# Mutating a minibinder against a Hahella ABM domain

The target is an ABM domain-containing protein from Hahella, and the sequence used may represent a single domain of it. The site combines helices, a loop and a neighbouring strand, with both hydrophobic and charged side chains.

Target sequence: MSQIVELVTFKLLPSADKGAFAQASEGVNAFVRDREGFLYRSLCENPKENSWTDIVYWRDMDAAKQAGEMFMTSELTRGFMSYIDPTSVTMRHLQVANDSGCSTTA

Starting minibinder, 77 residues: NSNMTKAELIKLVEELAEKYPFSRAATRLAIFFVRELKDGESGDKILALLEKMVAKKEAGENDEDEDEREERRRQRQ

Predicted complex (target, then binder):
Amino acid sequence: MSQIVELVTFKLLPSADKGAFAQASEGVNAFVRDREGFLYRSLCENPKENSWTDIVYWRDMDAAKQAGEMFMTSELTRGFMSYIDPTSVTMRHLQVANDSGCSTTA
Amino acid sequence: NSNMTKAELIKLVEELAEKYPFSRAATRLAIFFVRELKDGESGDKILALLEKMVAKKEAGENDEDEDEREERRRQRQ
């Protein structure tokens, strides 16, 4: 099976503090660290478009789906979710066709 | 409607997600905000959120992964 990249792009709610949001992202790091099939996560800001992209590598689509279900009820991810404008969210899953071969070194 | 319970609001989110191509992430976030409503707090901000989400889809915006939506259809049928 191919590795899966989960790309979630969004904007923050107008009231959100970017520093507090970045802090809340540590809860997501704690959540994904021990998920079955988790490989790597990078939360990226696009200041030009005032948007963010959360990029997560999973071993396969089943791992991504199981983690997504658990994500919605975890106390670790609650703060992170509270900052996001739901009307701005897009989500894509991409199959990894080629990579540099190392997904475990952070 | 501002008198809706959390259960009724969640059901509405789920019904709209069947009718419109919301991403799984957007749907889950909408449900999250319903659950975060305080006791006695009006659901008006949830209704406004859902209206905006629907309006974006009626204007032709699609934020759902094609493979994800196809999988949901197969499992429902």

Nothing was tested at the bench, so every structure and every effect on binding described here is a model's prediction. In each round a script mutated the best binder so far, called the reference, and the variant was compared with it. Mutated residues are always the binder's, and target residues are identified as such.

## Round 1: isoleucine in place of Ser23, lysine in place of Arg35

Ser23, in a loop, grazed target Val89, while Arg35, on helix 2, brushed target Met72. The variant ranked far lower and could not be placed reliably on the target. Such marginal contacts do not explain so large a loss.

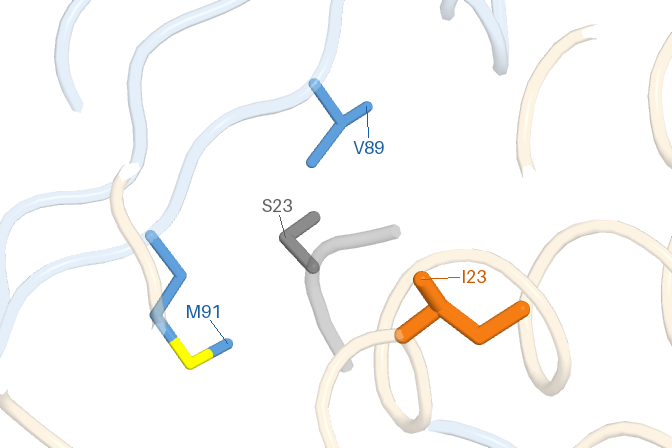
Isoleucine in place of Ser23 near target Val89 and Met91, with old side chains gray, new ones orange and target residues blue. Each close-up shows one of several predicted models, with close polar atoms joined by dashes; the text goes by what most predictions agree on, which may be fewer bonds.

## Round 2: aspartate in place of Arg28, glutamate in place of Leu29

On helix 2, Arg28 lay against target Glu69 and Met72 and hydrogen-bonded to the target's Gly68 backbone. Leu29 sat among target Met81, Ile84 and Pro86. The calculation strongly disfavored this pair, and no convincing complex emerged. Burying a carboxylate in Leu29's hydrophobic surroundings would be costly, though the aspartate may have contributed.

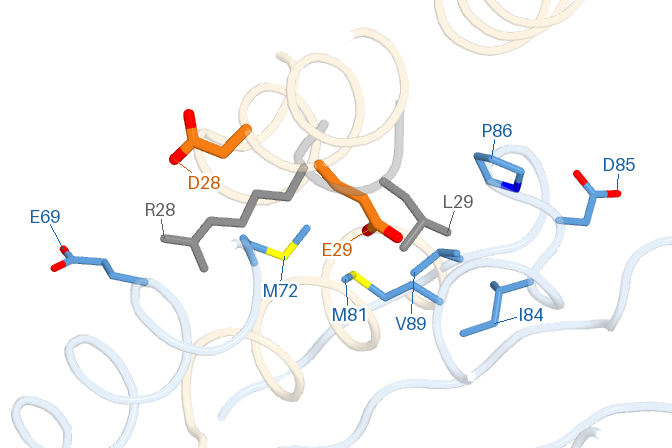
Aspartate in place of Arg28 and glutamate in place of Leu29, overlaid on the earlier pose near target Glu69, Met72, Met81 and Pro86.

## Round 3: histidine in place of Phe33, isoleucine in place of Met53, alanine in place of Lys56

Phe33, on helix 2, contacted target Leu13, Ser82 and Pro86. From helix 3, Met53 touched target Thr87 and Lys56 hydrogen-bonded to its backbone. This was a much poorer predicted binder, with an uncertain placement. Shortening both side chains facing Thr87 may have mattered, but the three effects could not be separated.

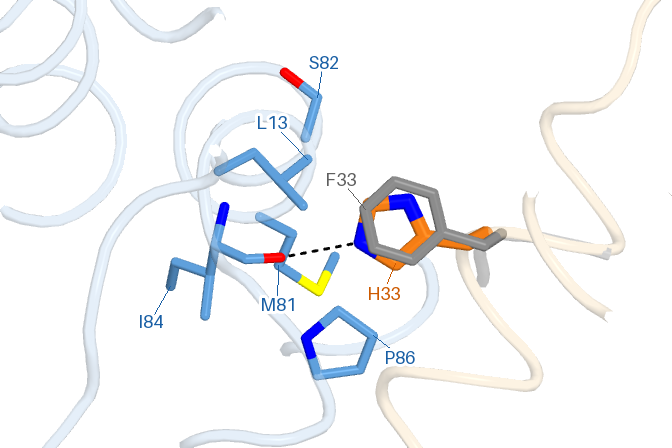
Histidine in place of Phe33 beside target Leu13, Ser82 and Pro86.

## Round 4: alanine in place of Leu29, tryptophan in place of Phe32, glutamate in place of Asp63

Leu29 covered the target's hydrophobic patch around Met81, and Phe32, a turn along, rested on target Arg78, Met81 and Ser82. Asp63, in the loop after helix 3, touched target Thr90. The variant scored far below the reference, without a dependable pose. Alanine probably left the patch underfilled, while tryptophan may have crowded its edge.

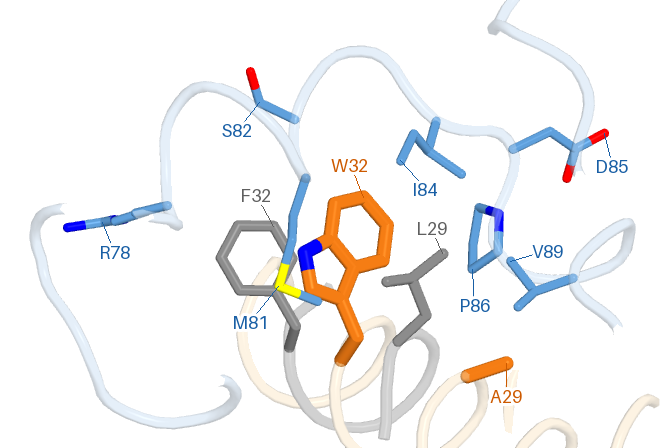
Alanine in place of Leu29 and tryptophan in place of Phe32, with target Arg78, Met81, Ile84 and Pro86.

## Round 5: tyrosine in place of Ala26, glutamine in place of Arg28

Ala26, on helix 2, just reached target Pro86 and Val89, and Arg28 engaged target Gly68, Glu69 and Met72. The mutations were predicted to be highly deleterious. No reliable interface was available to inspect, but tyrosine may simply have been too bulky for alanine's space.

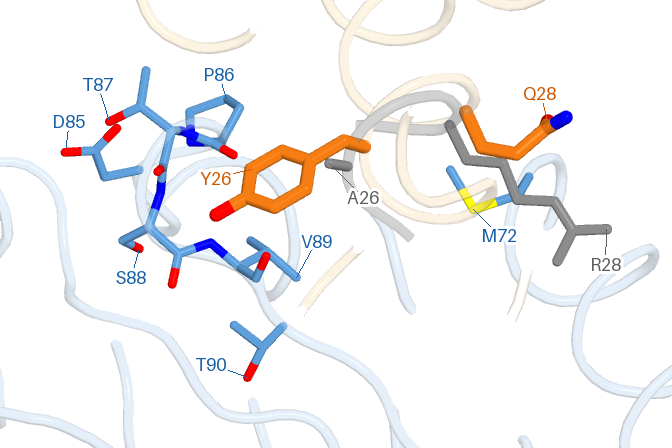
Tyrosine in place of Ala26 and glutamine in place of Arg28, overlaid on the earlier pose near target Met72, Pro86 and Val89.

## Round 6: phenylalanine in place of Met53, isoleucine in place of Glu64, asparagine in place of Asp65

Met53 touched target Thr87. In the loop, Glu64 skimmed target Met91, while Asp65 met target Arg92 and hydrogen-bonded to the target's His93 backbone. The variant ranked lower. Phe53 kept the Thr87 contact, but neither new loop residue held the target steadily, and Asp63 and Lys56 also lost contacts. New interactions with target Thr87 and Val89 from binder residues 22, 23 and 26 apparently did not compensate.

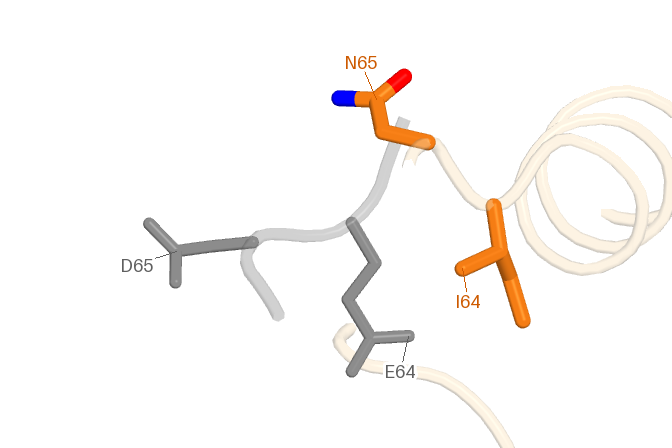
Isoleucine in place of Glu64 and asparagine in place of Asp65, with the old binder overlaid on the new pose and no target residue near enough to draw.

## Round 7: aspartate in place of Glu36, arginine in place of Asp63

Glu36, on helix 2, formed a salt bridge with target Arg78, and Asp63 touched target Thr90. The result was a poorer predicted binder whose position was unresolved. Arg63 may have been repelled by nearby target Arg92, or the shorter aspartate may have fitted less well.

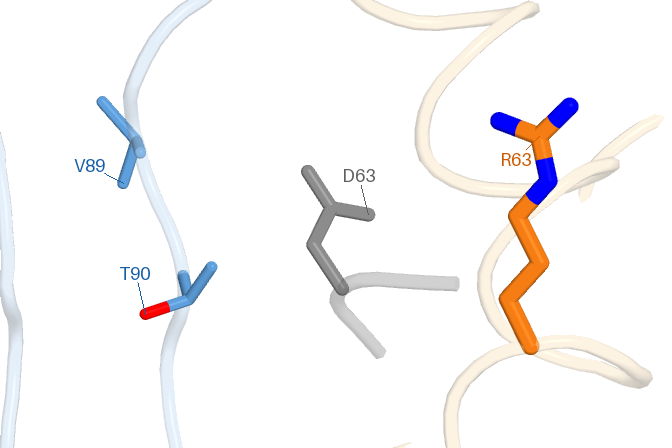
Arginine in place of Asp63, overlaid on the earlier pose beside target Val89 and Thr90.

## Round 8: arginine in place of Leu29, asparagine in place of Phe33

Both original residues pressed on target Pro86, with Leu29 also reaching target Met81 and Ile84, and Phe33 target Leu13 and Ser82. The variant fell far below the reference in the ranking and had no trustworthy pose. Charge and polarity probably suited this largely hydrophobic surface badly.

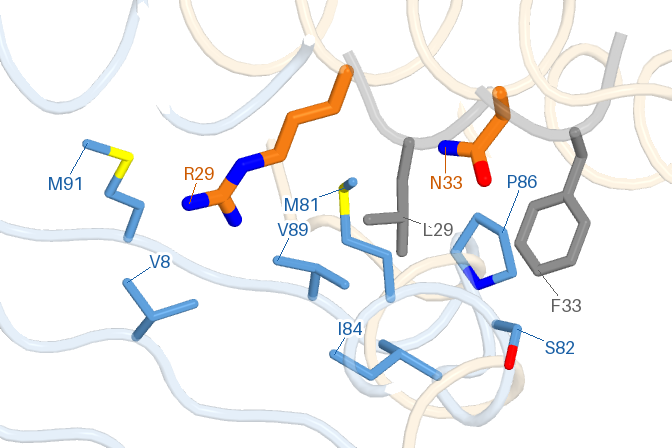
Arginine in place of Leu29 and asparagine in place of Phe33, overlaid on the earlier pose near target Met81, Ile84 and Pro86.

## Round 9: phenylalanine in place of Ser23, leucine in place of Ala25, glutamate in place of Leu49

Ser23 grazed target Val89, Ala25 on helix 2 touched target Met91, and Leu49 on helix 3 rested on target Pro86. The calculation disfavored the variant, which docked differently. Leu25 now occupied the target's Met81, Ile84, Pro86 and Val89 patch, Glu49 moved to target Glu69 and Thr73, and Phe23 made no lasting contact. Losing leucine against Pro86 may have encouraged the shift.

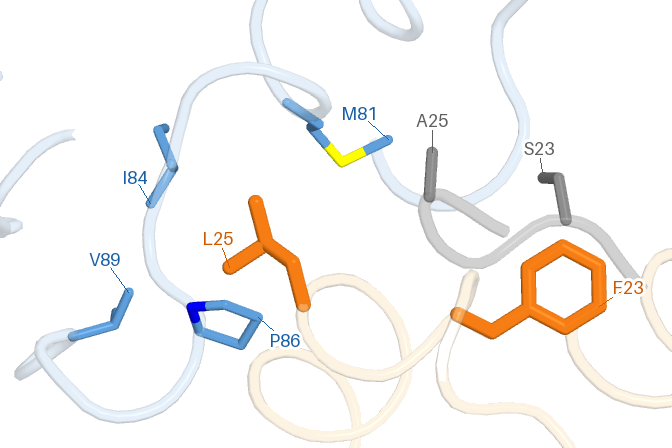
Phenylalanine in place of Ser23 and leucine in place of Ala25, with the old binder overlaid on the new pose near target Met81, Pro86 and Val89.

## Round 10: histidine in place of Phe33, tyrosine in place of Met53

Phe33 lay against target Leu13, Ser82 and Pro86, and Met53 against target Thr87. The variant ranked higher and became the reference. His33 kept the Ser82 and Pro86 contacts and hydrogen-bonded to the backbone of target Met81 and Ile84, plausibly because imidazole offers both a flat ring and polar nitrogens. Tyr53 covered Thr87, and Arg24 and Arg28 gained salt bridges to target Glu69, although Lys56 lost its hydrogen bond. Histidine had also appeared in round 3, so its value probably depended on the accompanying residues.

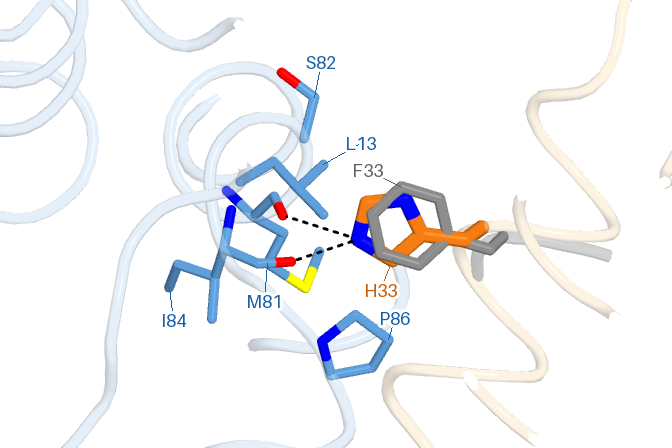
Histidine in place of Phe33 with target Met81, Ser82, Ile84 and Pro86.

## Round 11: tyrosine in place of Phe32, glutamate in place of Asp65

Phe32 sat on target Arg78, Met81 and Ser82, while Asp65 touched target Met91 and Arg92 and bonded to the target's His93 backbone. Although chemically conservative, the mutations were strongly disfavored by the calculation and left the docking uncertain. Tyrosine's hydroxyl may have been hard to accommodate, but the contacts do not settle this.

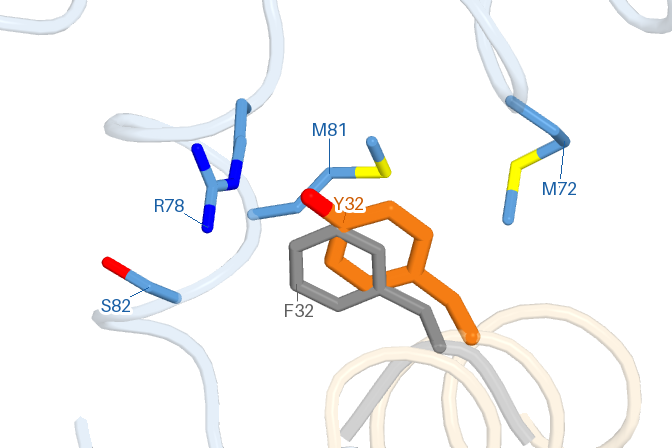
Tyrosine in place of Phe32 among target Met72, Arg78, Met81 and Ser82.

## Round 12: isoleucine in place of Arg28, aspartate in place of Glu36, leucine in place of Asp65

Arg28 and Glu36 formed salt bridges with target Glu69 and Arg78 respectively, and Asp65 bonded to the target's His93 backbone. This variant scored far below the reference, with no credible arrangement. Leucine cannot make a side-chain hydrogen bond, and β-branched isoleucine and short aspartate suit helices less well than the residues they replaced, so several causes are plausible.

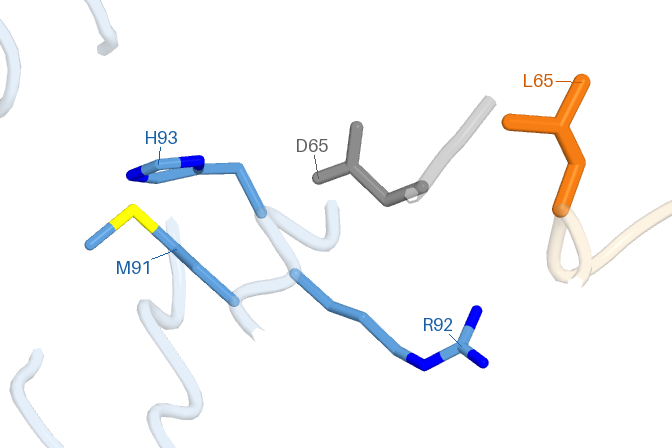
Leucine in place of Asp65, overlaid on the earlier pose beside target Met91, Arg92 and His93.

## Round 13: threonine in place of Ala25, leucine in place of Lys56

Ala25 contacted target Met91, and Lys56 now only brushed target Thr87. The pair was predicted to be markedly deleterious. Thr25 touched target Val89 as well as Met91, but Leu56 found no stable partner, His33 lost its bond to target Met81, and Asp63 left target Thr90. Threonine's polar, branched side chain may have unsettled helix 2, though these modest contact changes hardly explain the size of the drop.

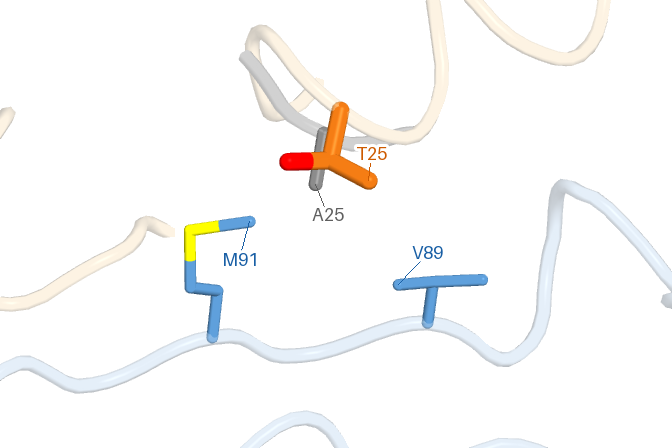
Threonine in place of Ala25 against target Val89 and Met91.

## Round 14: threonine in place of Ala26, phenylalanine in place of His33, glutamine in place of Tyr53

Ala26 skimmed target Pro86, His33 bonded to the backbone of target Met81 and Ile84, and Tyr53 covered target Thr87. A far poorer predicted binder resulted, and its pose was unreliable. Phenylalanine cannot make histidine's hydrogen bonds, but the starting design had docked with it, so Thr26 or Gln53 probably contributed.

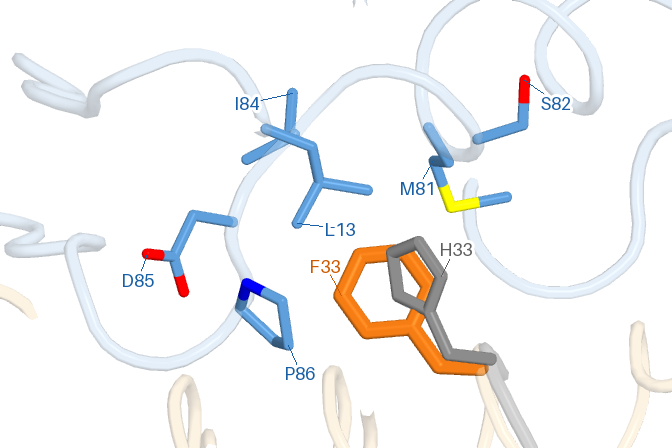
Phenylalanine in place of His33, overlaid on the earlier pose near target Met81, Ile84 and Pro86.

## Round 15: leucine in place of Ala30, methionine in place of Glu64

Ala30, on helix 2, touched target Pro86, whereas Glu64 had no steady partner. The calculation favored this variant, and both mutations were carried forward. Leu30 stayed on Pro86, probably covering its ring more fully, while Met64 only grazed target Arg92. Leu49 and Lys52 gained contact with target Thr87, and Lys52 formed a salt bridge with target Asp85. These gains apparently outweighed the loss of Arg24's salt bridge and some packing by Ala25 and Leu29.

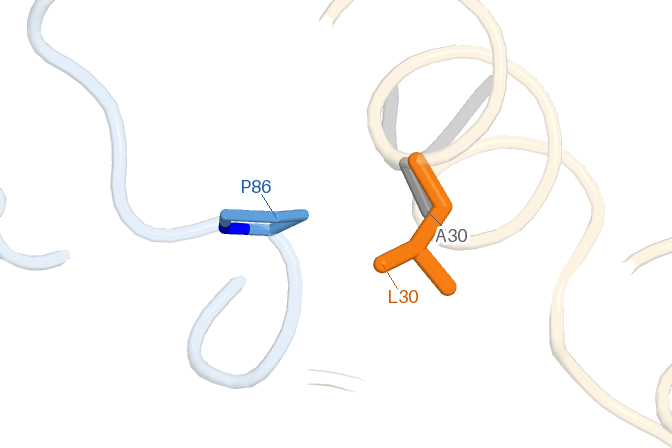
Leucine in place of Ala30 against target Pro86.

## Round 16: glutamate in place of Leu49, arginine in place of Tyr53

Leu49 lay on target Pro86 and Thr87, and Tyr53 on the same threonine. The variant ranked much lower and could not be docked convincingly. Charged side chains were probably poor covers for this uncharged stretch, consistent with the displaced Glu49 of round 9.

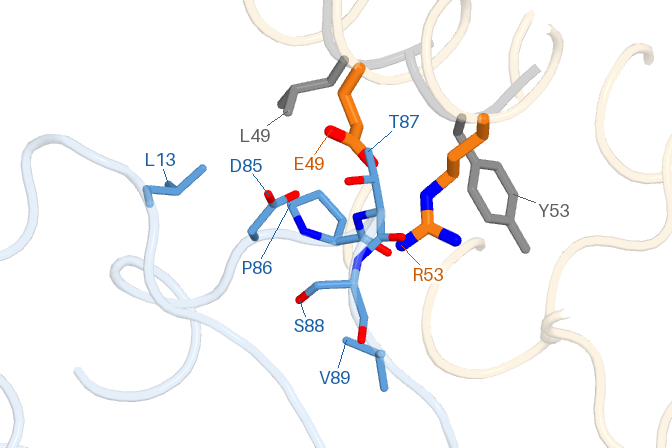
Glutamate in place of Leu49 and arginine in place of Tyr53, overlaid on the earlier pose near target Asp85, Pro86 and Thr87.

## Round 17: alanine in place of Lys11, leucine in place of Ala25, glutamate in place of Asp65

Lys11, on helix 1, made no regular target contact. Ala25 now just reached target Val89, and Asp65 touched only target Arg92. The combination scored above the reference and replaced it. Ala11 remained uninvolved, but Leu25 packed against target Val89 and Met91, and Leu29 also gained Val89. Glu65 lay along target residues 91 to 93, hydrogen-bonding to both the backbone and side chain of His93. Longer side chains probably reached this strand better, although Leu25 and Glu65 had each appeared in lower-ranking combinations.

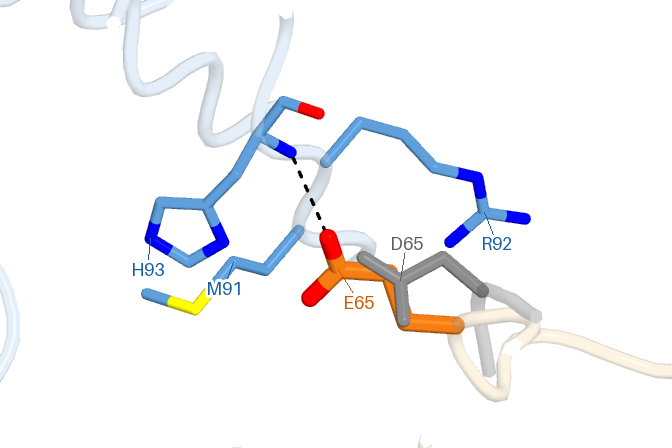
Glutamate in place of Asp65 along target Met91, Arg92 and His93.

## Round 18: tryptophan in place of Phe32, histidine in place of Lys52, leucine in place of Glu65

Phe32 contacted target Arg78, Met81 and Ser82. Lys52, on helix 3, paired with target Asp85 and hydrogen-bonded to target Thr87, while Glu65 bonded to target His93. The mutations were predicted to be deleterious. Trp32 added contact with target Met72, but His52 merely brushed Thr87, Leu65 kept only packing against target Met91 and Arg92, and His33 lost its bond to target Ile84. Extra hydrophobic contact seemingly could not replace the polar interactions.

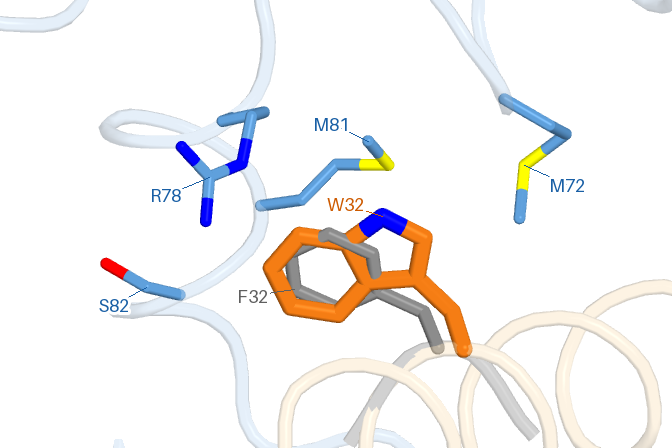
Tryptophan in place of Phe32 among target Met72, Arg78, Met81 and Ser82.

## Round 19: glutamate in place of Arg28, leucine in place of Glu36

Arg28 paired with target Glu69 and touched target Met72, and Glu36 paired with target Arg78. The exchange was predicted to be roughly neutral, and the reference was kept. Both salt bridges vanished, but Glu28 still lay on Met72 and Leu36 met target Ser82. The bridges may have contributed little, as is common for exposed ion pairs, or the new packing may have offset their loss.

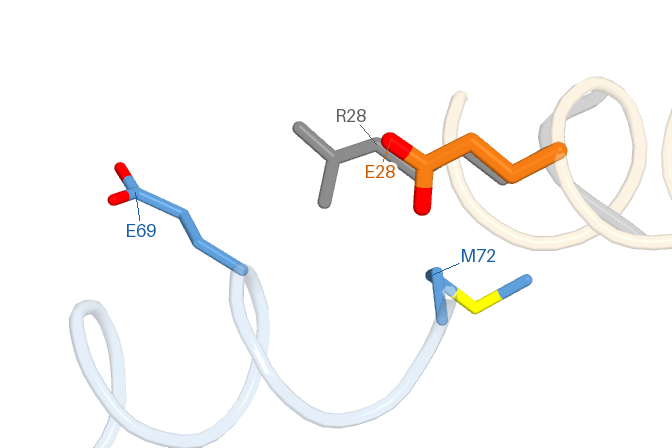
Glutamate in place of Arg28 near target Glu69 and Met72.

## The final design

The best design came from round 17. It ranked far above the start, with a confidently predicted interface, and carried Ala11, Leu25, Leu30, His33, Tyr53, Met64 and Glu65. None of these mutations was tested alone.

Final sequence: NSNMTKAELIALVEELAEKYPFSRLATRLLIFHVRELKDGESGDKILALLEKYVAKKEAGENDMEEDEREERRRQRQ

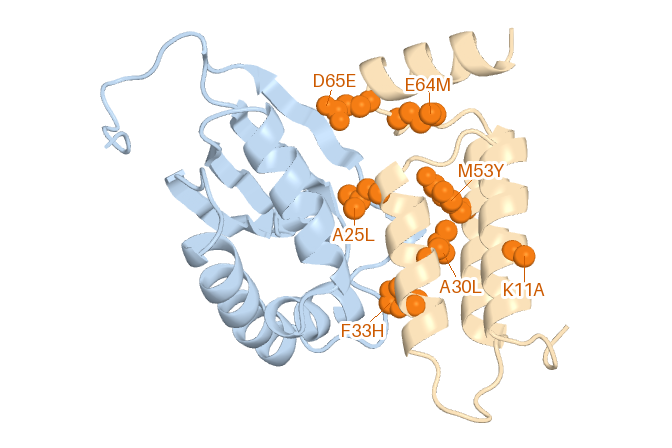
The final complex, with the target pale blue, the binder pale orange and side chains that differ from the start as orange spheres.

## What this target wants from a binder

The predictions favored a hydrophobic centre on helix 2, with leucines at binder positions 25, 29 and 30 covering target Met81, Pro86, Val89 and Met91. Beside them, the preferred design had phenylalanine at 32 against target Arg78 and Met81, and histidine at 33, which could both pack and hydrogen-bond to the target backbone.

On helix 3, they favored leucine at 49 and tyrosine at 53 over target Pro86 and Thr87, with lysines at 52 and 56 reaching target Asp85 and the Thr87 backbone respectively. In the following loop, Asp63 bonded to target Arg92 through the backbone, and glutamate at 65 had the length and polarity to engage target His93. The salt bridges from 28 and 36 looked dispensable in the final background.

The calculations disfavored variants with charge at 29, 49 or 53, alanine at 29, larger residues at 26 or 32, or no carboxylate at 65. Those mutations always came with others, so they are best treated as cautions rather than rules.